The target is a DUF4160 domain-containing protein from Geomonas.

Target sequence: MPIISMFFGVIVYMFSHEEKGPSPPHVHAAYGDDYAIFSIQDGVLLEGKLPENKQILVQAWIEIHKEDLQADWCLAVSGQTPLPIKPLD

Starting minibinder sequence: SEEEEEEEEIEEIIRLLKLLAKLAKLLVELIAEAADNGDGDAEEMIRTAPRIIRILYEKVIAKIKKLAAQ

Co-folded model of the target and the binder:
């Protein structure tokens, strides 16, 4: 499970091989026992939840790195490993 | 259409402004927490949040300027 970034206790990852069906480009985020999925395009929470402060940080991170995330999504769709992206710092 | 593109850009500006408002509120709450007990995680977020806010603010301003120039 490829990790693409980590910040403030949040682990962000993207599967290197997205399986089937159309789905919006997205990332997975974990914080402690909480897990969520966010849209890359607009940062919308698609599934799950994180504490509110962590969700805000993930959404900000997505917006800052949207172009890199879109490139990583293209890698993942093609079966390649997405590259690490700079954390919030 | 041009109308749909302008509406999407305005919606994007509004979405980013809402995110900025949430970040500003979070920063105020973290400052209050640090004043009370000096939480290390809160202090690290306080150092980082202003830079995040500036980046997002500049994106919003650029979008507004582009829209106003049309």
């Amino acid at each position: 499970m490829p990790i693409i970034s980590m910040f403030f206790g949040v682990i962000v990852y993207m599967f290197s091989h997205e399986e089937k069906g159309p789905s919006p480009p997205h990332v997975h985020a974990a914080y402690g026992d909480d897990y969520a999925i966010f849209s890359i395009q607009d940062g919308v929470l698609l599934e799950g939840k994180l504490p509110e402060n962590k969700q805000i940080l993930v959404q900000a991170w997505i917006e800052i790195h949207k172009e890199d995330l879109q490139a990583d999504w293209c890698l993942a769709v093609s079966g390649q490993t997405p590259l690490p992206i700079k954390p919030l710092d | 259409s041009e109308e749909e593109e302008e509406e999407e850009e305005i919606e994007e500006i509004i979405r980013l402004l809402k995110l900025l408002a949430k970040l500003a509120k979070l920063l105020v709450e973290l400052i209050a927490e640090a004043a009370d007990n000096g939480d290390g995680d809160a202090e690290e977020m306080i150092r980082t949040a202003p830079r995040i806010i500036r980046i997002l603010y500049e994106k919003v301003i650029a979008k507004i300027k582009k829209l106003a120039a049309q």

All structures and effects on binding described here are computed, not measured.

Variant 1 has serine in place of Leu23 and arginine in place of Leu56, and its predicted affinity is much lower than the starting binder's. Originally, binder Leu23 rests on target Ile56 and Ala60, and binder Leu56 on target Ala60 and Glu63. The edited binder cannot be placed reliably on the target, perhaps because two polar side chains now face a largely nonpolar patch. The starting design remains the current lead.

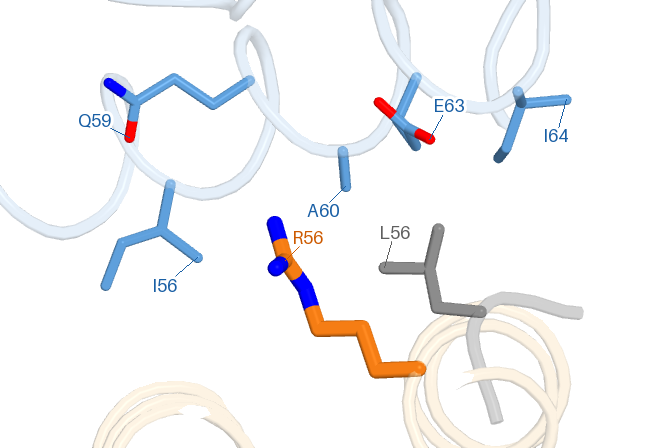
Arginine (orange) in place of binder Leu56 (gray), with target Ile56, Gln59, Ala60, Glu63 and Ile64 in blue. In every panel, a dashed line is a polar contact in that particular model; only those that persist from model to model count as bonds in the text.

With asparagine in place of Met45 and glutamine in place of Arg54, variant 2 is predicted to impair binding and is dropped. Met45, on the binder's second helix, spans target Phe8 and Leu57, whereas the shorter, polar asparagine reaches only Phe8. Binder position 54 has no stable contact in either form, so lost hydrophobic packing at 45 is the likelier cause.

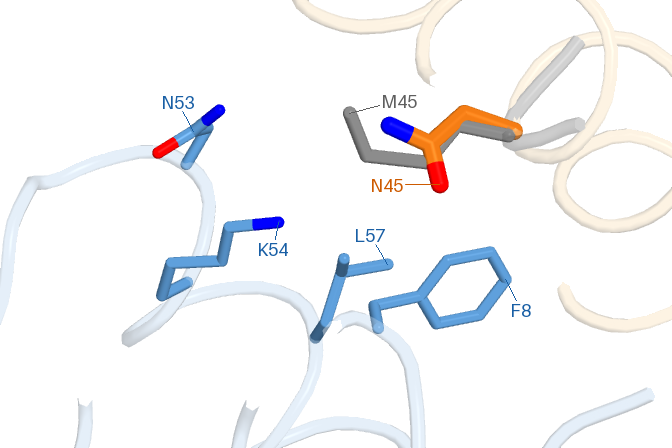
Asparagine in place of binder Met45, with target Phe8, Asn53, Lys54 and Leu57.

Variant 3 pairs asparagine in place of Met45 with histidine in place of Arg51, and predicted affinity falls. The asparagine again misses target Leu57. Histidine, shorter than arginine and mostly uncharged, gives up both a salt bridge to target Asp89 and a hydrogen bond to its backbone. Either edit could be responsible, and neither is kept.

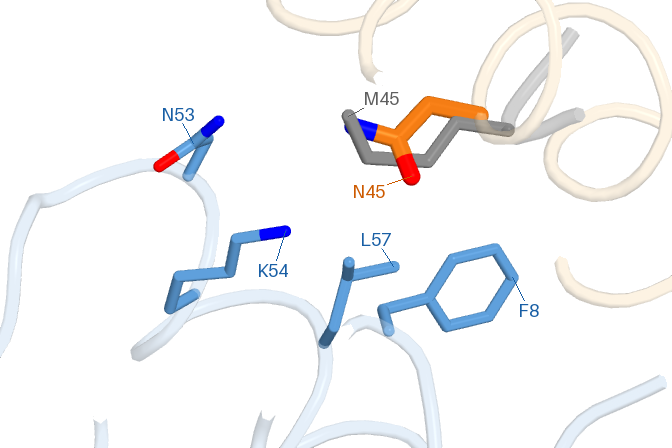
Target Phe8, Asn53, Lys54 and Leu57 beside asparagine in place of binder Met45.

Leucine in place of Ile46 and methionine in place of Ile53, in variant 4, are predicted to improve binding. Both lie on the binder's second helix, and neither position engages the target consistently before or after. The contacts do not explain the gain, although both new residues generally suit a helix better than isoleucine does. This variant becomes the current lead.

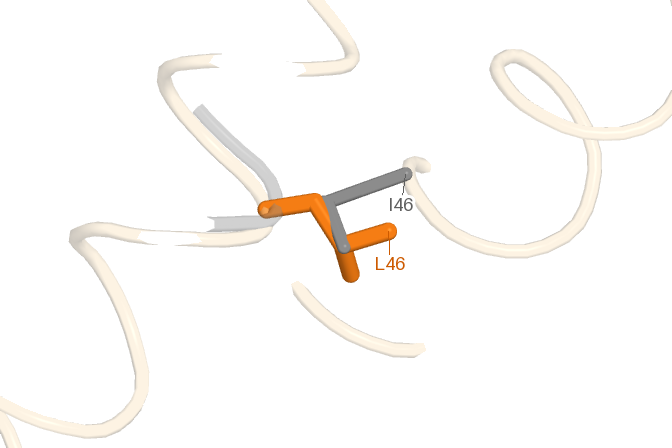
Leucine in place of binder Ile46, with no target residue near enough to show.

In variant 5, with valine in place of Leu16 and glutamine in place of Leu26, predicted affinity is lower. Both sit on the binder's first helix. Valine preserves the contact with target Glu63, but where leucine at 26 touches target Asn53 and Leu57, glutamine holds only Asn53. Binder Glu12 also loses its salt bridge to target Lys66. A polar amide may be a poor partner for target Leu57, and the current lead stands.

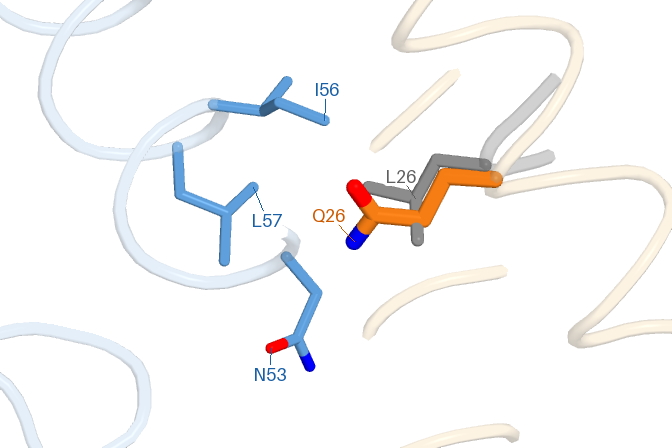
Glutamine in place of binder Leu26, with target Asn53, Ile56 and Leu57.

Variant 6 carries leucine in place of Lys22 and methionine in place of Leu26, leaving predicted affinity about the same. Leucine lies against target Ile56 as lysine does, and methionine maintains the contacts with target Asn53 and Leu57. Similar packing seems to be available from old and new side chains alike. The edits are not adopted.

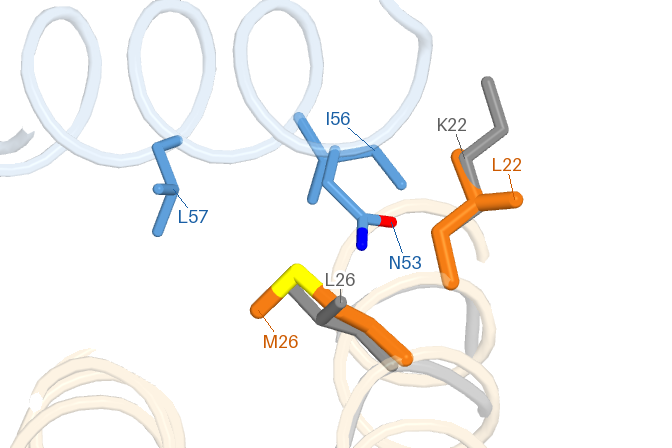
Methionine in place of binder Leu26 and leucine in place of binder Lys22, with target Asn53, Ile56 and Leu57.

With glutamate in place of Leu26 and valine in place of Arg51, predicted affinity falls sharply, and variant 7 is discarded. The glutamate touches target Asn53 and Ile56, but leaves Leu57 and brings its negative charge near target Glu52. Valine loses arginine's hydrogen bond to the backbone of target Asp89. Repulsion and lost contacts plausibly add up.

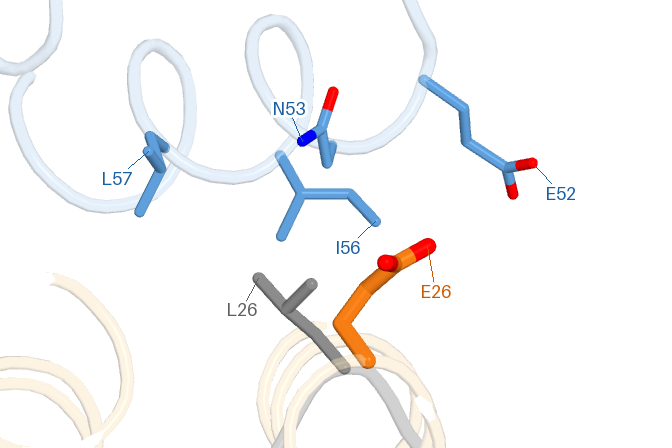
Glutamate in place of binder Leu26, with target Glu52, Asn53, Ile56 and Leu57.

Variant 8 combines asparagine in place of Met45 with methionine in place of Ile52, and predicted affinity is lower. The new methionine keeps isoleucine's partners, target Ile64 and Leu88, and adds Leu57, Ala60 and Trp61. However, binder position 45 again loses target Leu57, and binder Arg51 loses its hydrogen bond to target Asp89. Broader contact at one site evidently does not guarantee a net gain, and the current lead stays.

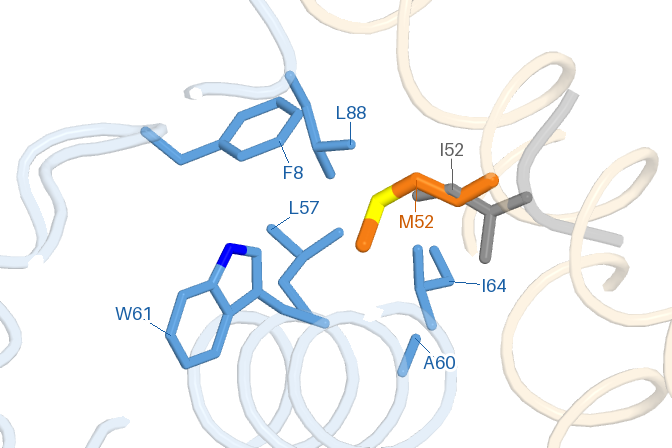
Methionine in place of binder Ile52, among target Phe8, Leu57, Ala60, Trp61, Ile64 and Leu88.

Isoleucine in place of Leu23 and phenylalanine in place of Ile52 are predicted to impair binding, so variant 9 is set aside. Leucine at 23 sits against target Ile56, while isoleucine only grazes Ile56 and Ala60. Phenylalanine retains target Ile64 and Leu88, but binder Thr48 comes away from target Phe8. The bulky ring may shift how the second helix sits.

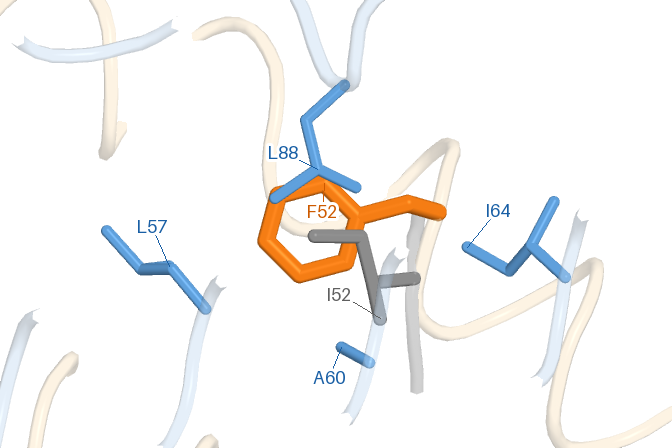
Phenylalanine in place of binder Ile52, with target Leu57, Ala60, Ile64 and Leu88.

Variant 10 has glutamine in place of Glu12 and lysine in place of Leu19, and predicted affinity is far lower. In the current lead, binder Glu12 forms a salt bridge with target Lys66, and binder Leu19 covers target Gln59 and Ala60. No dependable bound arrangement emerges for the variant, which is dropped. Burying a charge against alanine is probably costly, though removing the acid could also contribute.

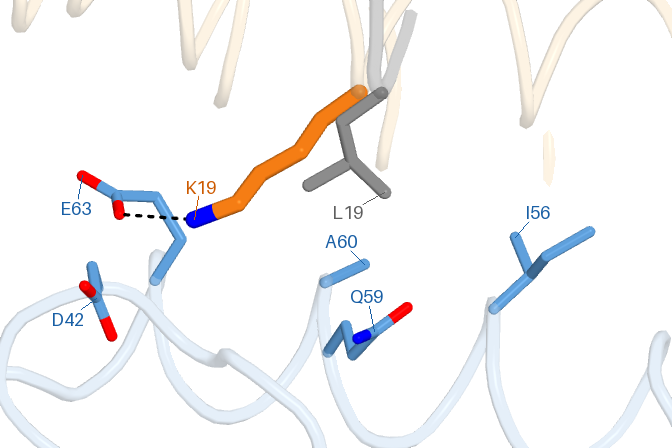
Lysine in place of binder Leu19, with target Asp42, Ile56, Gln59, Ala60 and Glu63.

For variant 11, with lysine in place of Leu23 and asparagine in place of Glu44, predicted affinity falls steeply. The original residues touch target Ile56 and Phe8, respectively, but the new complex is too uncertain to assign contacts. As in variant 1, a polar side chain at binder position 23 seems ill suited to target Ile56. Neither edit is retained.

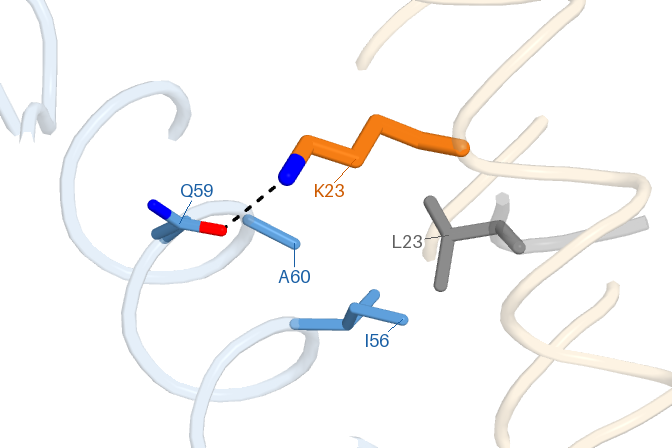
Lysine in place of binder Leu23, with target Ile56, Gln59 and Ala60.

Variant 12 places isoleucine in place of Leu23 and glutamine in place of Glu44, with essentially no change in predicted affinity. Isoleucine again skims target Ile56 and Ala60, and glutamine lies on target Phe8 as glutamate does, suggesting that this contact needs no charge. The tolerance of isoleucine here points to phenylalanine as the likelier problem in variant 9. The current lead is unchanged.

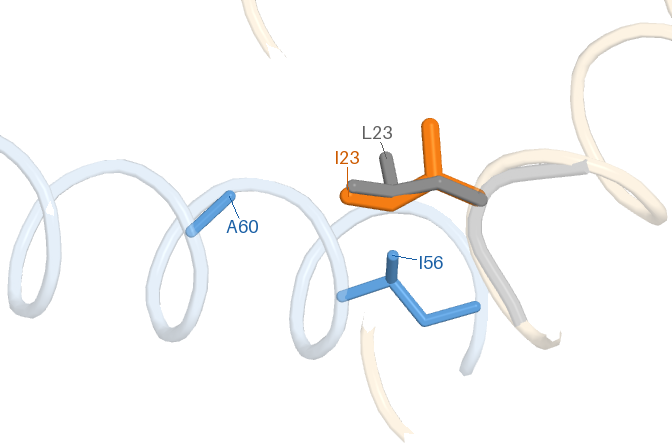
Isoleucine in place of binder Leu23, with target Ile56 and Ala60.

With methionine in place of Leu26 and valine in place of Ala49, predicted affinity rises, and variant 13 becomes the current lead. Methionine adds target Ile56 to leucine's contacts with Asn53 and Leu57. Valine just reaches target Leu57, where alanine has no lasting contact. Together they may fill the space around this hydrophobic patch more completely. The same methionine brings no gain in variant 6, which hints at a role for valine, but neither edit is tested alone.

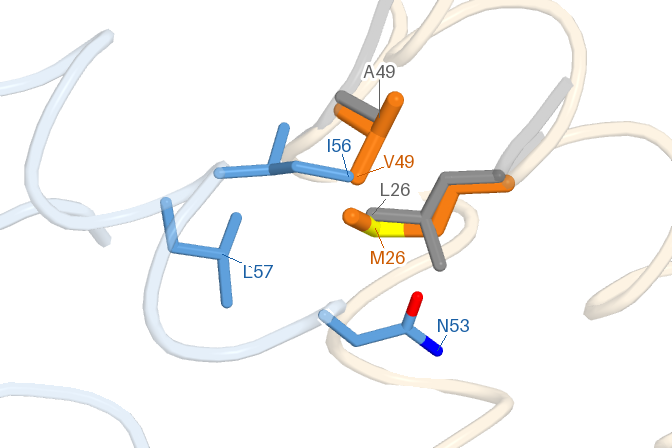
Methionine in place of binder Leu26 and valine in place of binder Ala49, with target Asn53, Ile56 and Leu57.

Variant 14, with leucine in place of Lys22 and arginine in place of Glu58, roughly matches the current lead in predicted affinity and is not carried forward. Binder position 58 makes no persistent contact with either charge. Leucine once more takes over lysine's contact with target Ile56, suggesting that lysine contributes through its hydrocarbon stem.

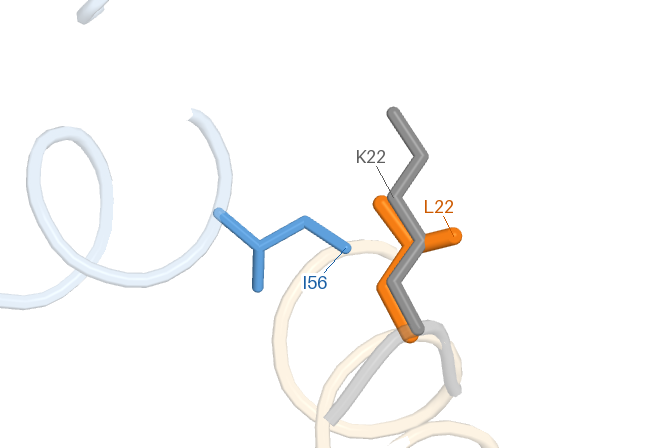
Leucine in place of binder Lys22, next to target Ile56.

Tyrosine in place of Leu16 and arginine in place of Ile55, in variant 15, are predicted to impair binding. Tyrosine stays against target Glu63 and adds a hydrogen bond to it, while arginine stays against target Ile64 and adds a salt bridge to Asp89. Meanwhile, binder Leu19 loses target Ala60, and binder Ile52 loses target Ile64. The new polar interactions, which compete with water, may not repay the lost packing. Both edits are dropped.

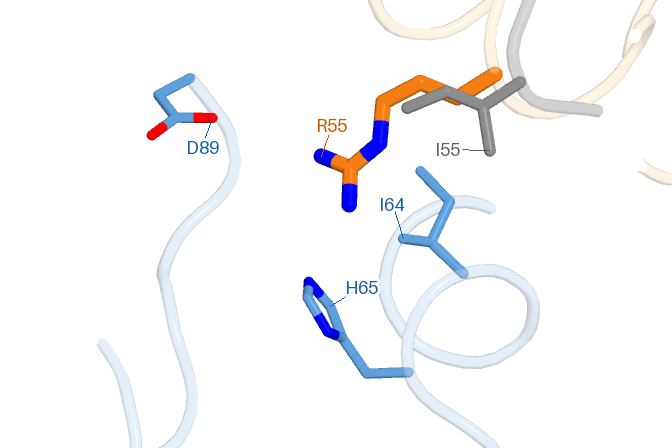
Arginine in place of binder Ile55, with target Ile64, His65 and Asp89.

Variant 16 has glycine in place of Leu19 and tyrosine in place of Arg51, and predicted affinity is much lower. Neither new residue holds a contact with the target. Binder Arg51 only brushes target Asp89 in the current lead, so the greater loss is probably leucine's cover of target Gln59 and Ala60. Glycine may also loosen the helix. The current lead stands.

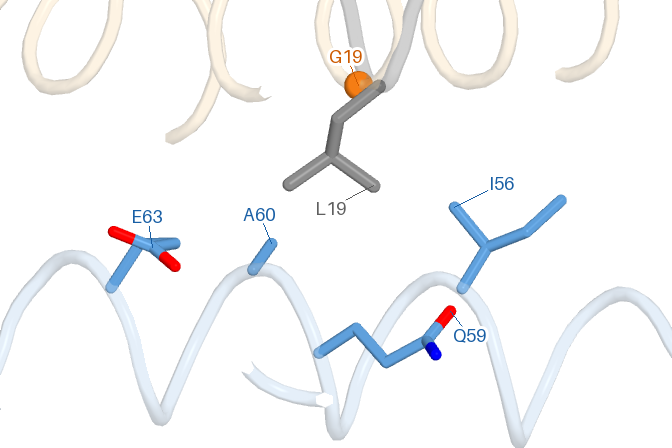
Glycine in place of binder Leu19, with target Ile56, Gln59, Ala60 and Glu63.

With isoleucine in place of Leu16 and histidine in place of Leu23, predicted affinity falls, and variant 17 is not kept. Isoleucine preserves the contact with target Glu63. Histidine still touches target Ile56 and gains a hydrogen bond to its backbone, while binder Thr48 loses target Asp89. The result fits a preference for an aliphatic side chain at 23, even when a polar one finds a partner.

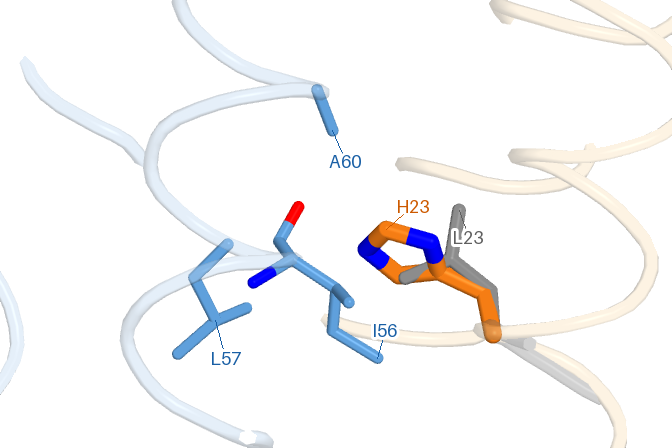
Histidine in place of binder Leu23, with target Ile56, Leu57 and Ala60.

Alanine in place of Glu12 and asparagine in place of Thr48 leave predicted affinity about level in variant 18. Alanine removes the salt bridge to target Lys66 but also a negative charge near target Glu63, effects that may cancel. Asparagine keeps target Phe8 and Asp89 but loses Leu88, whose backbone gains a hydrogen bond from binder Arg51. Binder Leu19, Met26 and Ile52 also shed some packing, so the contacts only partly explain the outcome. The current lead is retained.

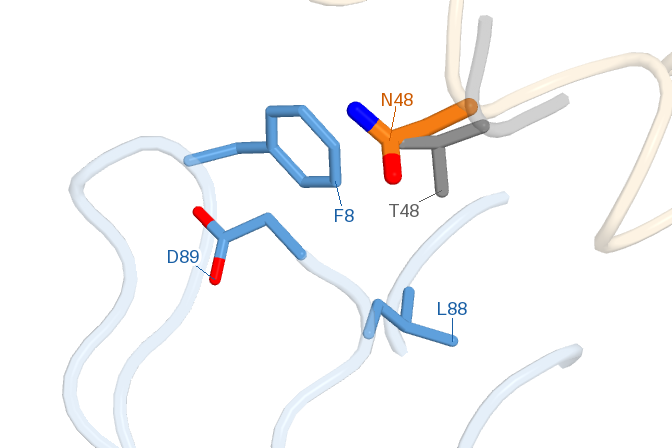
Asparagine in place of binder Thr48, with target Phe8, Leu88 and Asp89.

Variant 19, with phenylalanine in place of Arg15 and aspartate in place of Met26, is predicted to impair binding severely and is discarded. Arginine forms a hydrogen bond to the backbone of target Asp42 and a salt bridge with Glu63, whereas phenylalanine merely leans on target Gln59. Aspartate scarcely reaches target Asn53 and Ile56 and misses Leu57, and binder Glu12 parts from target Lys66. The first helix seems to lose a polar anchor and a hydrophobic one together.

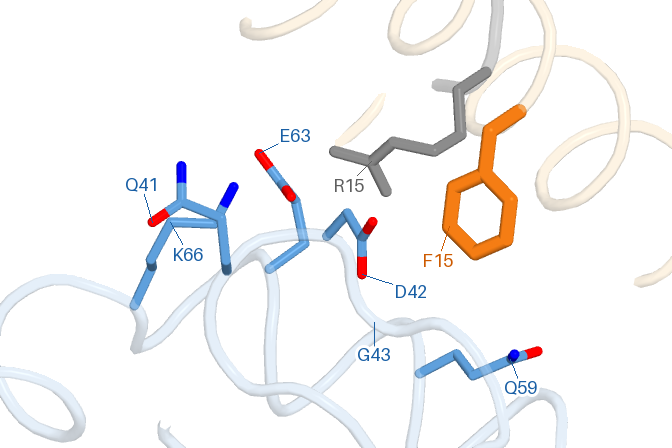
Phenylalanine in place of binder Arg15, with target residues including Asp42, Gln59, Glu63 and Lys66.

The best design overall is variant 13, whose predicted affinity is much higher than the starting design's and whose interface is modelled with confidence. It carries methionine in place of Leu26, leucine in place of Ile46, valine in place of Ala49 and methionine in place of Ile53.

Final sequence: SEEEEEEEEIEEIIRLLKLLAKLAKMLVELIAEAADNGDGDAEEMLRTVPRIMRILYEKVIAKIKKLAAQ

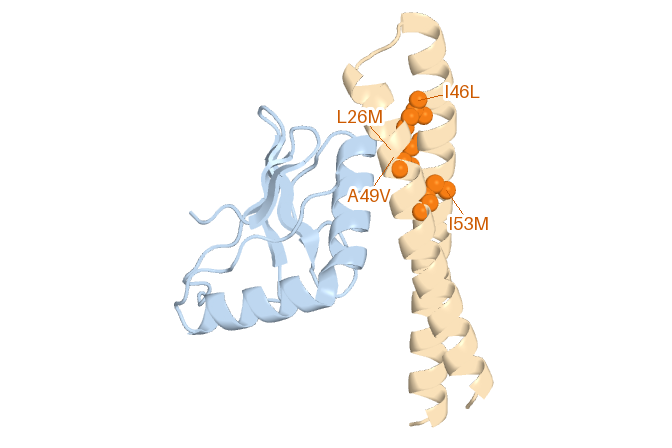
The final complex, with the target in pale blue, the binder in pale orange and side chains that differ from the start as orange spheres.

The predictions favor a binder whose two helices cover target Ile56, Leu57, Ala60 and Ile64, along with loop residues Phe8 and Leu88, with mostly nonpolar side chains. Because the edits come in pairs, preferences at single positions are inferred. On the binder's first helix, they are leucine at 19, leucine or isoleucine at 23, and methionine or leucine at 26, with Leu16 retained and Arg15 engaging target Asp42 and Glu63. On the second, they are methionine at 45 and isoleucine at 52 and 55, accompanied by Leu46, Val49 and Met53, which touch the target little or not at all. Binder positions 12, 22, 44, 48 and 58 each tolerate some change. The predictions disfavor polar or charged residues at binder positions 19, 23, 26 and 45, notably acids at 26, as well as glycine at 19, phenylalanine at 52, and new hydrogen bonds or salt bridges gained at the expense of hydrophobic packing.